The target is an HMA domain-containing protein.

Target sequence: MGTKTHYLTINGMTCGCCSGRVNRALAANPEVIETMISFESPQGAVVTTDALSTDDVVAIVASTGFDVSA

Starting binder sequence: SSSSDIEVTAYIDENGAGATVTVDGKGYEVHTNKDIDDVEDVLDKMPAMQEVPEETLKAIKAKLRAEMEKAKAAAAQ

Structure prediction before any mutation:
Amino acid sequence: MGTKTHYLTINGMTCGCCSGRVNRALAANPEVIETMISFESPQGAVVTTDALSTDDVVAIVASTGFDVSA
Amino acid sequence: SSSSDIEVTAYIDENGAGATVTVDGKGYEVHTNKDIDDVEDVLDKMPAMQEVPEETLKAIKAKLRAEMEKAKAAAAQ
């Protein structure tokens, strides 16, 4: 079981509360190891175990209400 | 004077540890499910940090280390 880095583009985060919501949604998943997110920049990165696909990570972020793609 | 406005907060939570960094109003957030001692490495490899000047990154890391020690001391109470 290895690790995988997912690079994401996340739009619509306009404040720190927005990136905090995304971070908490990701961190609640035990397969998520590291998150690297900035509300000032659409560029984000998430490190997970191999159990999560990029589509899975995208779905978690999208569930918080932001436009996201990989 | 001309130095960047840098604010750093570090924390331990139920899912691991993390930090919030603000540089001249631009915010960054990192988190790890491991140990607070790993937070600096996560910040250092963050893609957005690669565009930050080396002097500014050095200042961020110094503040982060101080905040990490405070968080560890508070958790040890």

All structures here are models, and every effect on binding comes from a calculation on the interface rather than from an experiment.

## Round 1

What does Y11->H + E29->F + N33->H + K34->Y do to the starting binder?

Predicted binding is about the same, so the start remains the reference. On the binder's third strand, F29 keeps the backbone hydrogen bond to target I37 and extends its packing from target N23 to S19 and F39. Binder Y34 settles against target I33, but H33 loses a hydrogen bond to the target V32 backbone, and H11 gives up a faint contact. Gains and losses may cancel.

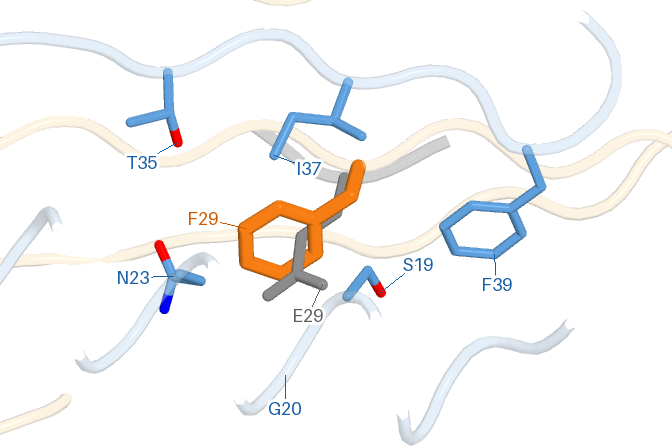
Binder edit E29->F near target S19, N23, I37 and F39, with the old side chain gray, the new one orange and target residues blue. These views use one predicted model apiece and draw its polar contacts as dashes; the text follows the consensus of the predictions, so the two can differ.

## Round 2

How does the binder fare with T32->I + V42->R?

The pair is predicted to impair binding severely, leaving no reliable docked structure. In the reference, binder T32 only grazes target I33 and E34, while V42, on the first helix, rests on target E34 and M36. A long, charged arginine may fit poorly against that methionine, though either edit could be responsible.

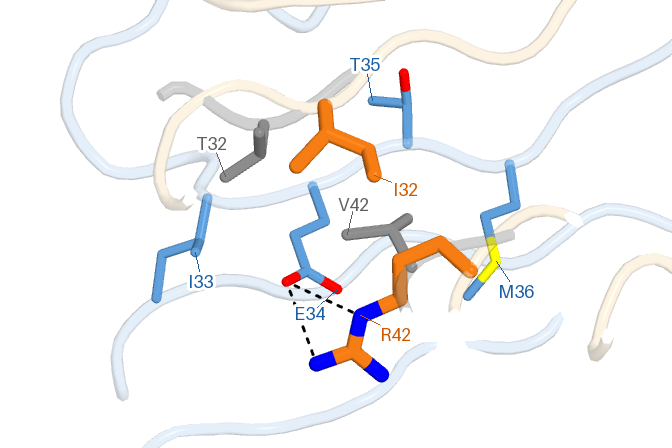
Binder edits V42->R + T32->I beside target I33, E34, T35 and M36.

## Round 3

What follows from K26->G + T32->V, both on the third strand?

A large loss of binding is predicted, and the binder cannot be placed with confidence. Glycine removes the lysine that lay against target E40 and may loosen the strand. This round and the last both replace binder T32 with a side chain lacking its hydroxyl, which suggests that the threonine matters without isolating it.

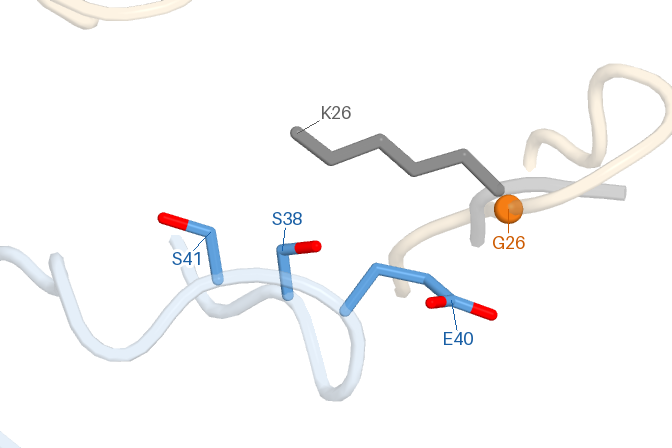
Binder edit K26->G, laid onto the earlier design's pose, with target S38, E40 and S41.

## Round 4

What is the effect of V30->F alone?

It is predicted to impair binding. This third-strand position packs against target M36 as either valine or phenylalanine, so the ring finds no new partner. A salt bridge appears between binder K34 and target E34, yet the design still falls behind. The contacts do not explain the loss, though the ring may crowd a space suited to valine.

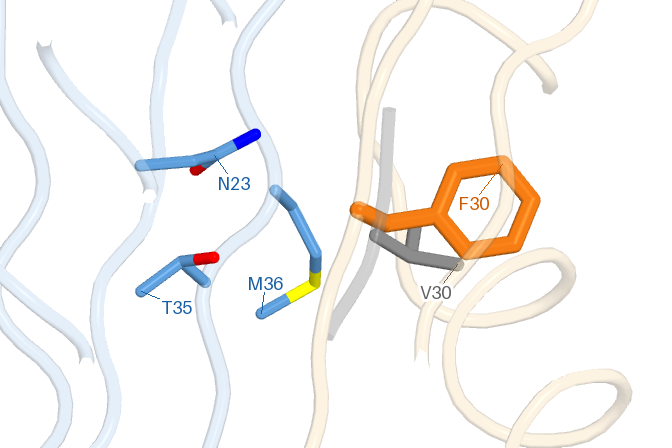
Binder edit V30->F with target N23, T35 and M36.

## Round 5

Where does K34->L + K45->G leave the design?

Binding is predicted to suffer greatly, with no dependable pose. Binder K34, in a loop, hardly reaches target I33, but K45 forms a salt bridge with target E34 and lies along M36. Glycine can do neither and tends to destabilize helices, making it the likelier cause, although the edits are not separated.

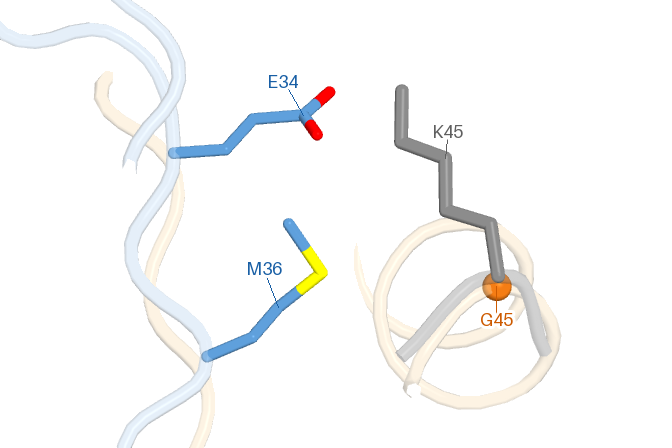
Binder edit K45->G next to target E34 and M36.

## Round 6

What happens with E29->Q?

This edit is predicted to improve binding, and it becomes the reference. Binder Q29 retains the backbone hydrogen bond to target I37 but no longer packs on target N23, and binder G27 loses a hydrogen bond to target S38. The contacts therefore do not account for the gain. Possibly a neutral amide is easier to shield from water here than a charged carboxylate.

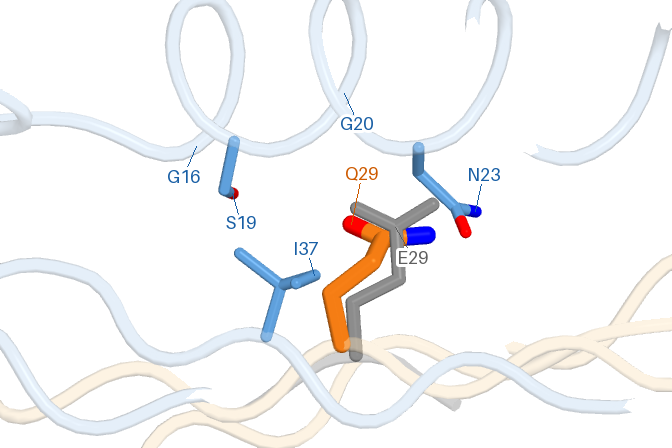
Binder edit E29->Q among target G16, S19, G20, N23 and I37.

## Round 7

How does the reference respond to N15->W + Q29->N + V30->S + H31->L?

The set is predicted to impair binding heavily, and no convincing complex emerges. Binder N15 touches target A27 from a loop, while the other positions run along the strand that pairs with target T35 and I37. Serine offers target M36 less nonpolar surface than valine, asparagine shortens the reach of position 29, and leucine replaces the ring against target A27. The blame cannot be assigned to one edit.

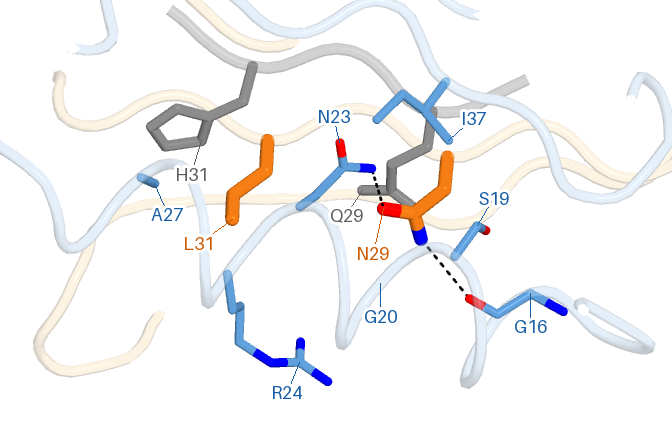
Binder edits Q29->N + H31->L with target S19, G20, N23, A27 and I37.

## Round 8

What comes of G27->R + K45->R + P47->I + E51->Q?

Predicted binding hardly moves, and the reference stays. Binder R27 keeps its backbone bond to target F39, packs against that residue and adds a salt bridge to target E40. Binder R45 preserves the bridge to target E34 but leaves M36. Meanwhile, binder I47 loses proline's contacts with target Y7 and A45, Q51 drifts from target Q43, and M46 leaves target I37 and S38. Gains along the strand may be offset along the helix.

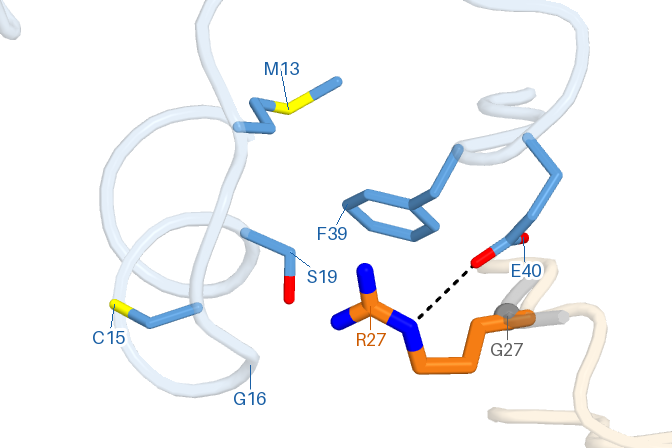
Binder edit G27->R near target G16, S19, F39 and E40.

## Round 9

Does A48->Q, on the first helix, make a difference?

No appreciable change in binding is predicted, so it is not kept. Alanine only brushes target S38 and Q43, whereas glutamine hydrogen-bonds to the Q43 backbone, and binder G27 regains its bond to target S38. However, binder K45 comes off target M36 and binder P47 off target A45. The new bonds seem merely to compensate for lost packing.

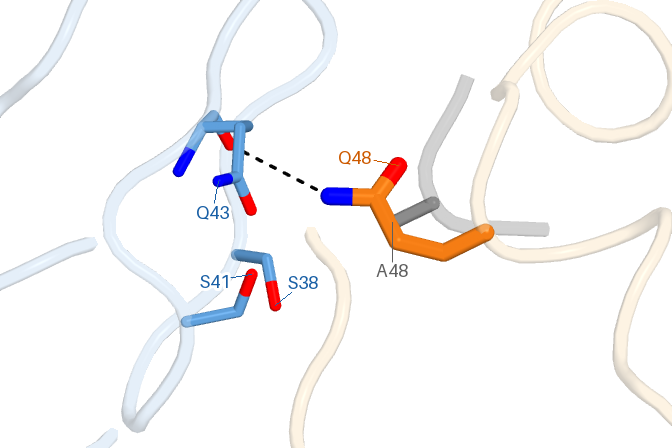
Binder edit A48->Q beside target S38, S41 and Q43.

## Round 10

What is the result of Y28->F + Q29->F + H31->N + P47->Q?

Predicted binding drops sharply, and the docking becomes uncertain. In the reference, binder Y28 skims target I37 and S38, H31 rests on target A27, and P47 meets target Y7 and A45. Round 1 accommodates F29, so that residue alone is an unlikely explanation. Binder H31 is replaced both here and in round 7, making the loss of its ring a suspect.

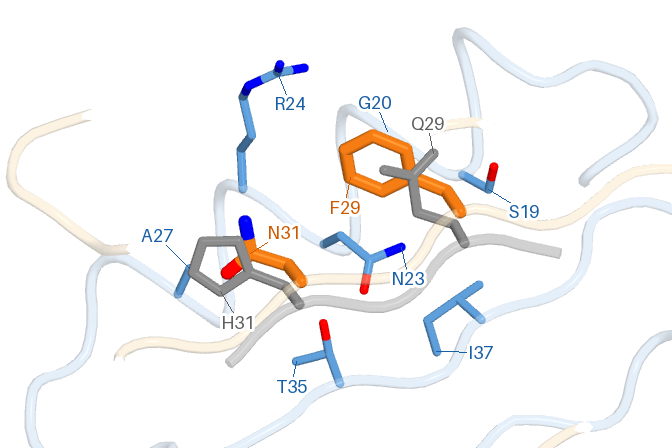
Binder edits Q29->F + H31->N with target S19, N23, A27, T35 and I37.

## Round 11

What does N15->W do by itself?

It leaves predicted binding essentially level and is not carried forward. From its binder loop, tryptophan covers target A28 as well as the A27 that asparagine already touches. These small helix residues probably offer too shallow a surface to reward a large ring. The result also suggests that the collapse in round 7 requires the strand edits.

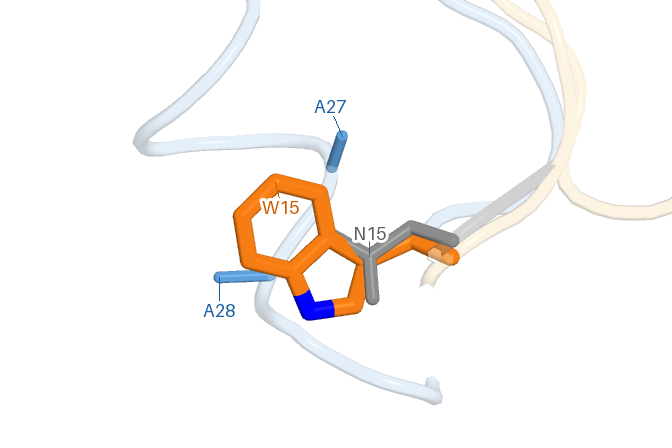
Binder edit N15->W by target A27 and A28.

## Round 12

How does Q29->M compare with the reference?

The two are predicted to bind about equally, and glutamine stays. Binder M29 keeps the backbone bond to target I37 and adds packing on S19 and G20 of the target helix. Matching glutamine without an amide fits the idea that shedding glutamate's charge is what counts. F29 is also uncharged and brings no gain in round 1, but accompanying edits cloud that comparison.

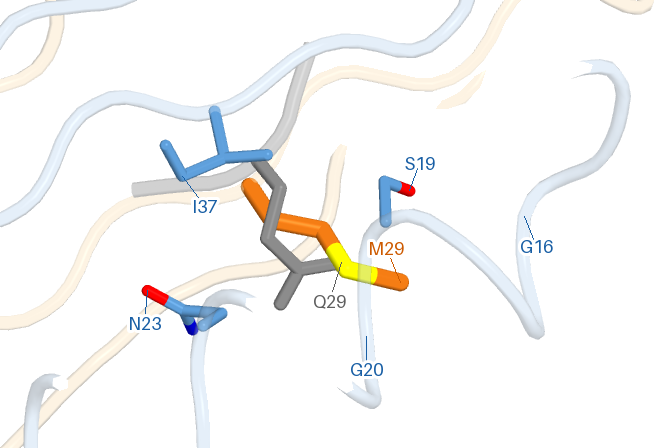
Binder edit Q29->M among target G16, S19, G20, N23 and I37.

## Round 13

What does V23->Y + Y28->F + P47->M + A62->K bring?

Together they are predicted to improve binding, and all enter the reference. Binder F28 now packs on target S38, while M47 gives up proline's contacts. Binder positions 23 and 62, on the second strand and second helix, have no lasting target contact before or after. Elsewhere, binder T22 meets target F39, and binder G27 and Q29 hydrogen-bond to target S38 and S19, respectively. The sheet may sit more snugly, but no single edit can claim the credit.

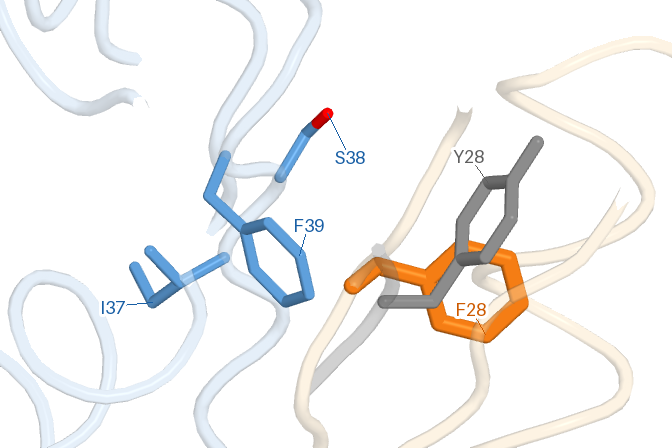
Binder edit Y28->F alongside target I37, S38 and F39.

## Round 14

What changes with T22->E + V42->L?

This combination is predicted to impair binding. Binder E22 loses threonine's packing on target F39, an aromatic surface poorly suited to a carboxylate. Binder L42 still contacts target E34 and M36, but binder K45, M49 and Q50 lose their contacts with target M36, A45 and Q43, respectively. The larger leucine may nudge the helix away, though either edit could contribute.

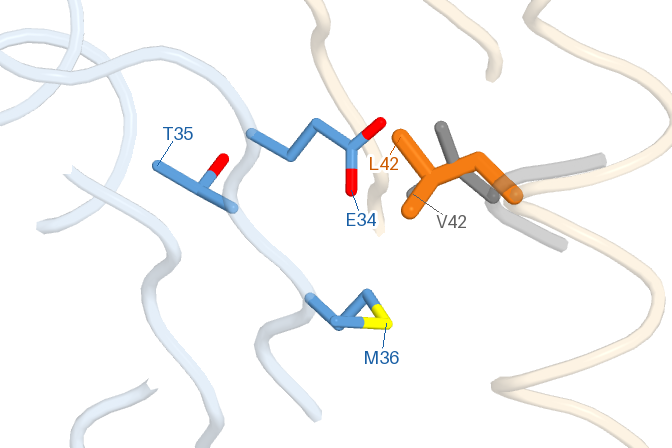
Binder edit V42->L with target E34, T35 and M36.

## Round 15

What happens when the reference takes T20->I + L64->F?

Binding is predicted to improve, making this the new reference. The contacts offer no explanation: on the second strand, binder I20 touches target F39 less than threonine does, binder F28 loses its packing on target S38, and position 64 stays clear of the target. Isoleucine favors strands and phenylalanine could fill space within the binder, so a steadier fold is one possibility.

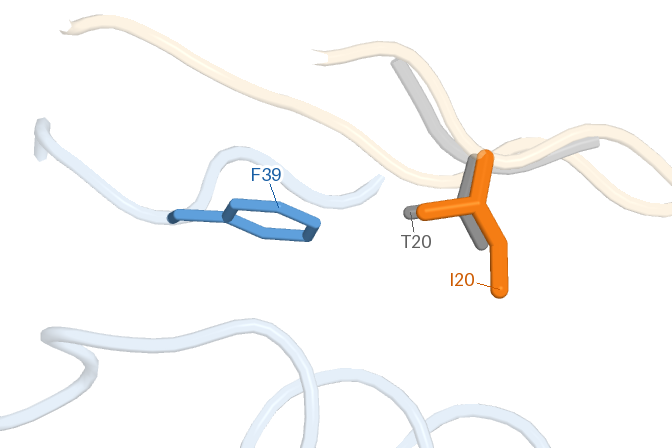
Binder edit T20->I near target F39.

## Round 16

How does N15->S + G27->R + N33->R + V42->I turn out?

The edits are predicted to impair binding, and the reference holds. Binder R33 extends its hydrogen bonding from the target V32 backbone to those of A27 and N29, and binder R27 packs on target G16 and F39, this time without bridging to E40. Binder S15 nearly loses target A27, while I42 keeps valine's partners. The added contacts leave the decline unexplained; confining flexible arginines or enlarging position 42 may carry a cost.

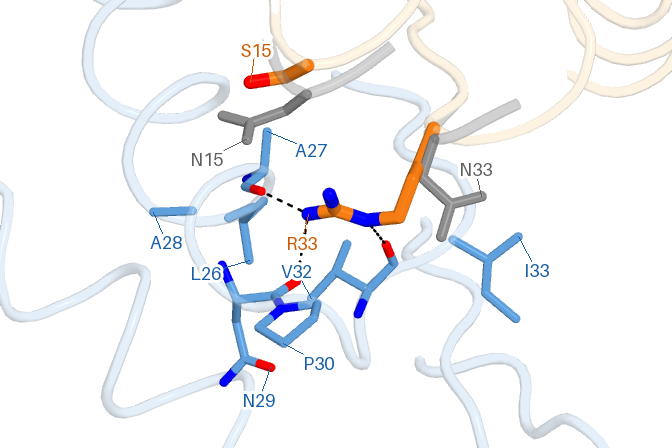
Binder edits N33->R + N15->S with target A27, N29, P30, V32 and I33.

## Round 17

What is the effect of E51->F + M68->K?

Predicted binding is practically unchanged, so neither edit is kept. Binder position 51 lies in a loop and position 68 on the second helix. Neither holds a steady contact with the target before or after, which probably explains why such different side chains matter so little.

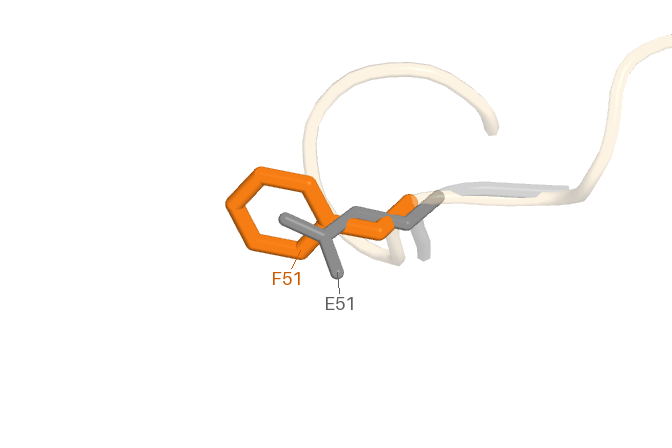
Binder edit E51->F, with no target residue close enough to be drawn.

## The final design and the target's preferences

The best design is the reference from round 15, carrying T20->I + V23->Y + Y28->F + E29->Q + P47->M + A62->K + L64->F. It is predicted to bind far better than the start, and its modelled interface is confident.

Final binder sequence: SSSSDIEVTAYIDENGAGAIVTYDGKGFQVHTNKDIDDVEDVLDKMMAMQEVPEETLKAIKKKFRAEMEKAKAAAAQ

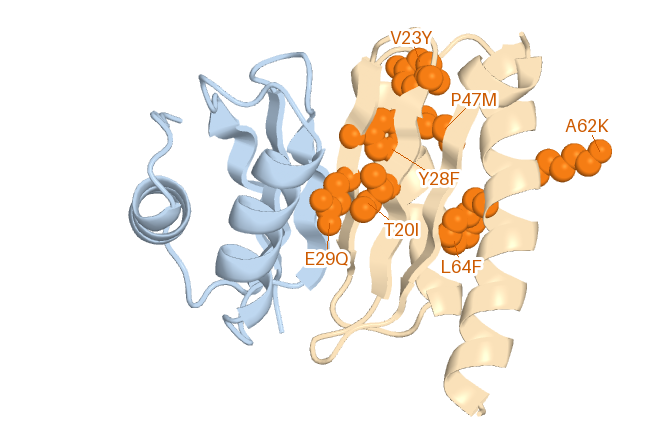
The final complex, with the target pale blue, the binder pale orange and side chains that differ from the start shown as orange spheres.

The predictions favor a binder strand paired with the target's exposed strand edge: binder G27, Q29, H31 and N33 form backbone hydrogen bonds with target F39, I37, T35 and I33, respectively. At binder position 29 they favor a flexible, uncharged side chain, glutamine or methionine, facing target S19 and G20. Binder H31 against target N23, the neighboring T32, and T22 against target F39 appear worth keeping, although the evidence comes only from combined edits.

Around target M36, the models favor compact valines at binder positions 30 and 42, with M46 packing alongside and a positive side chain at 45 bridging to target E34. Binder M49 extends the nonpolar contact to target A45.

The predictions argue against a bulky ring at binder position 30 and glutamate at 29. More tentatively, they disfavor enlarging V42, putting glycine at 26 or 45, and changing several residues of the pairing strand at once. Extra contacts at the margins, such as those from binder W15 or Q48, bring no predicted benefit by themselves.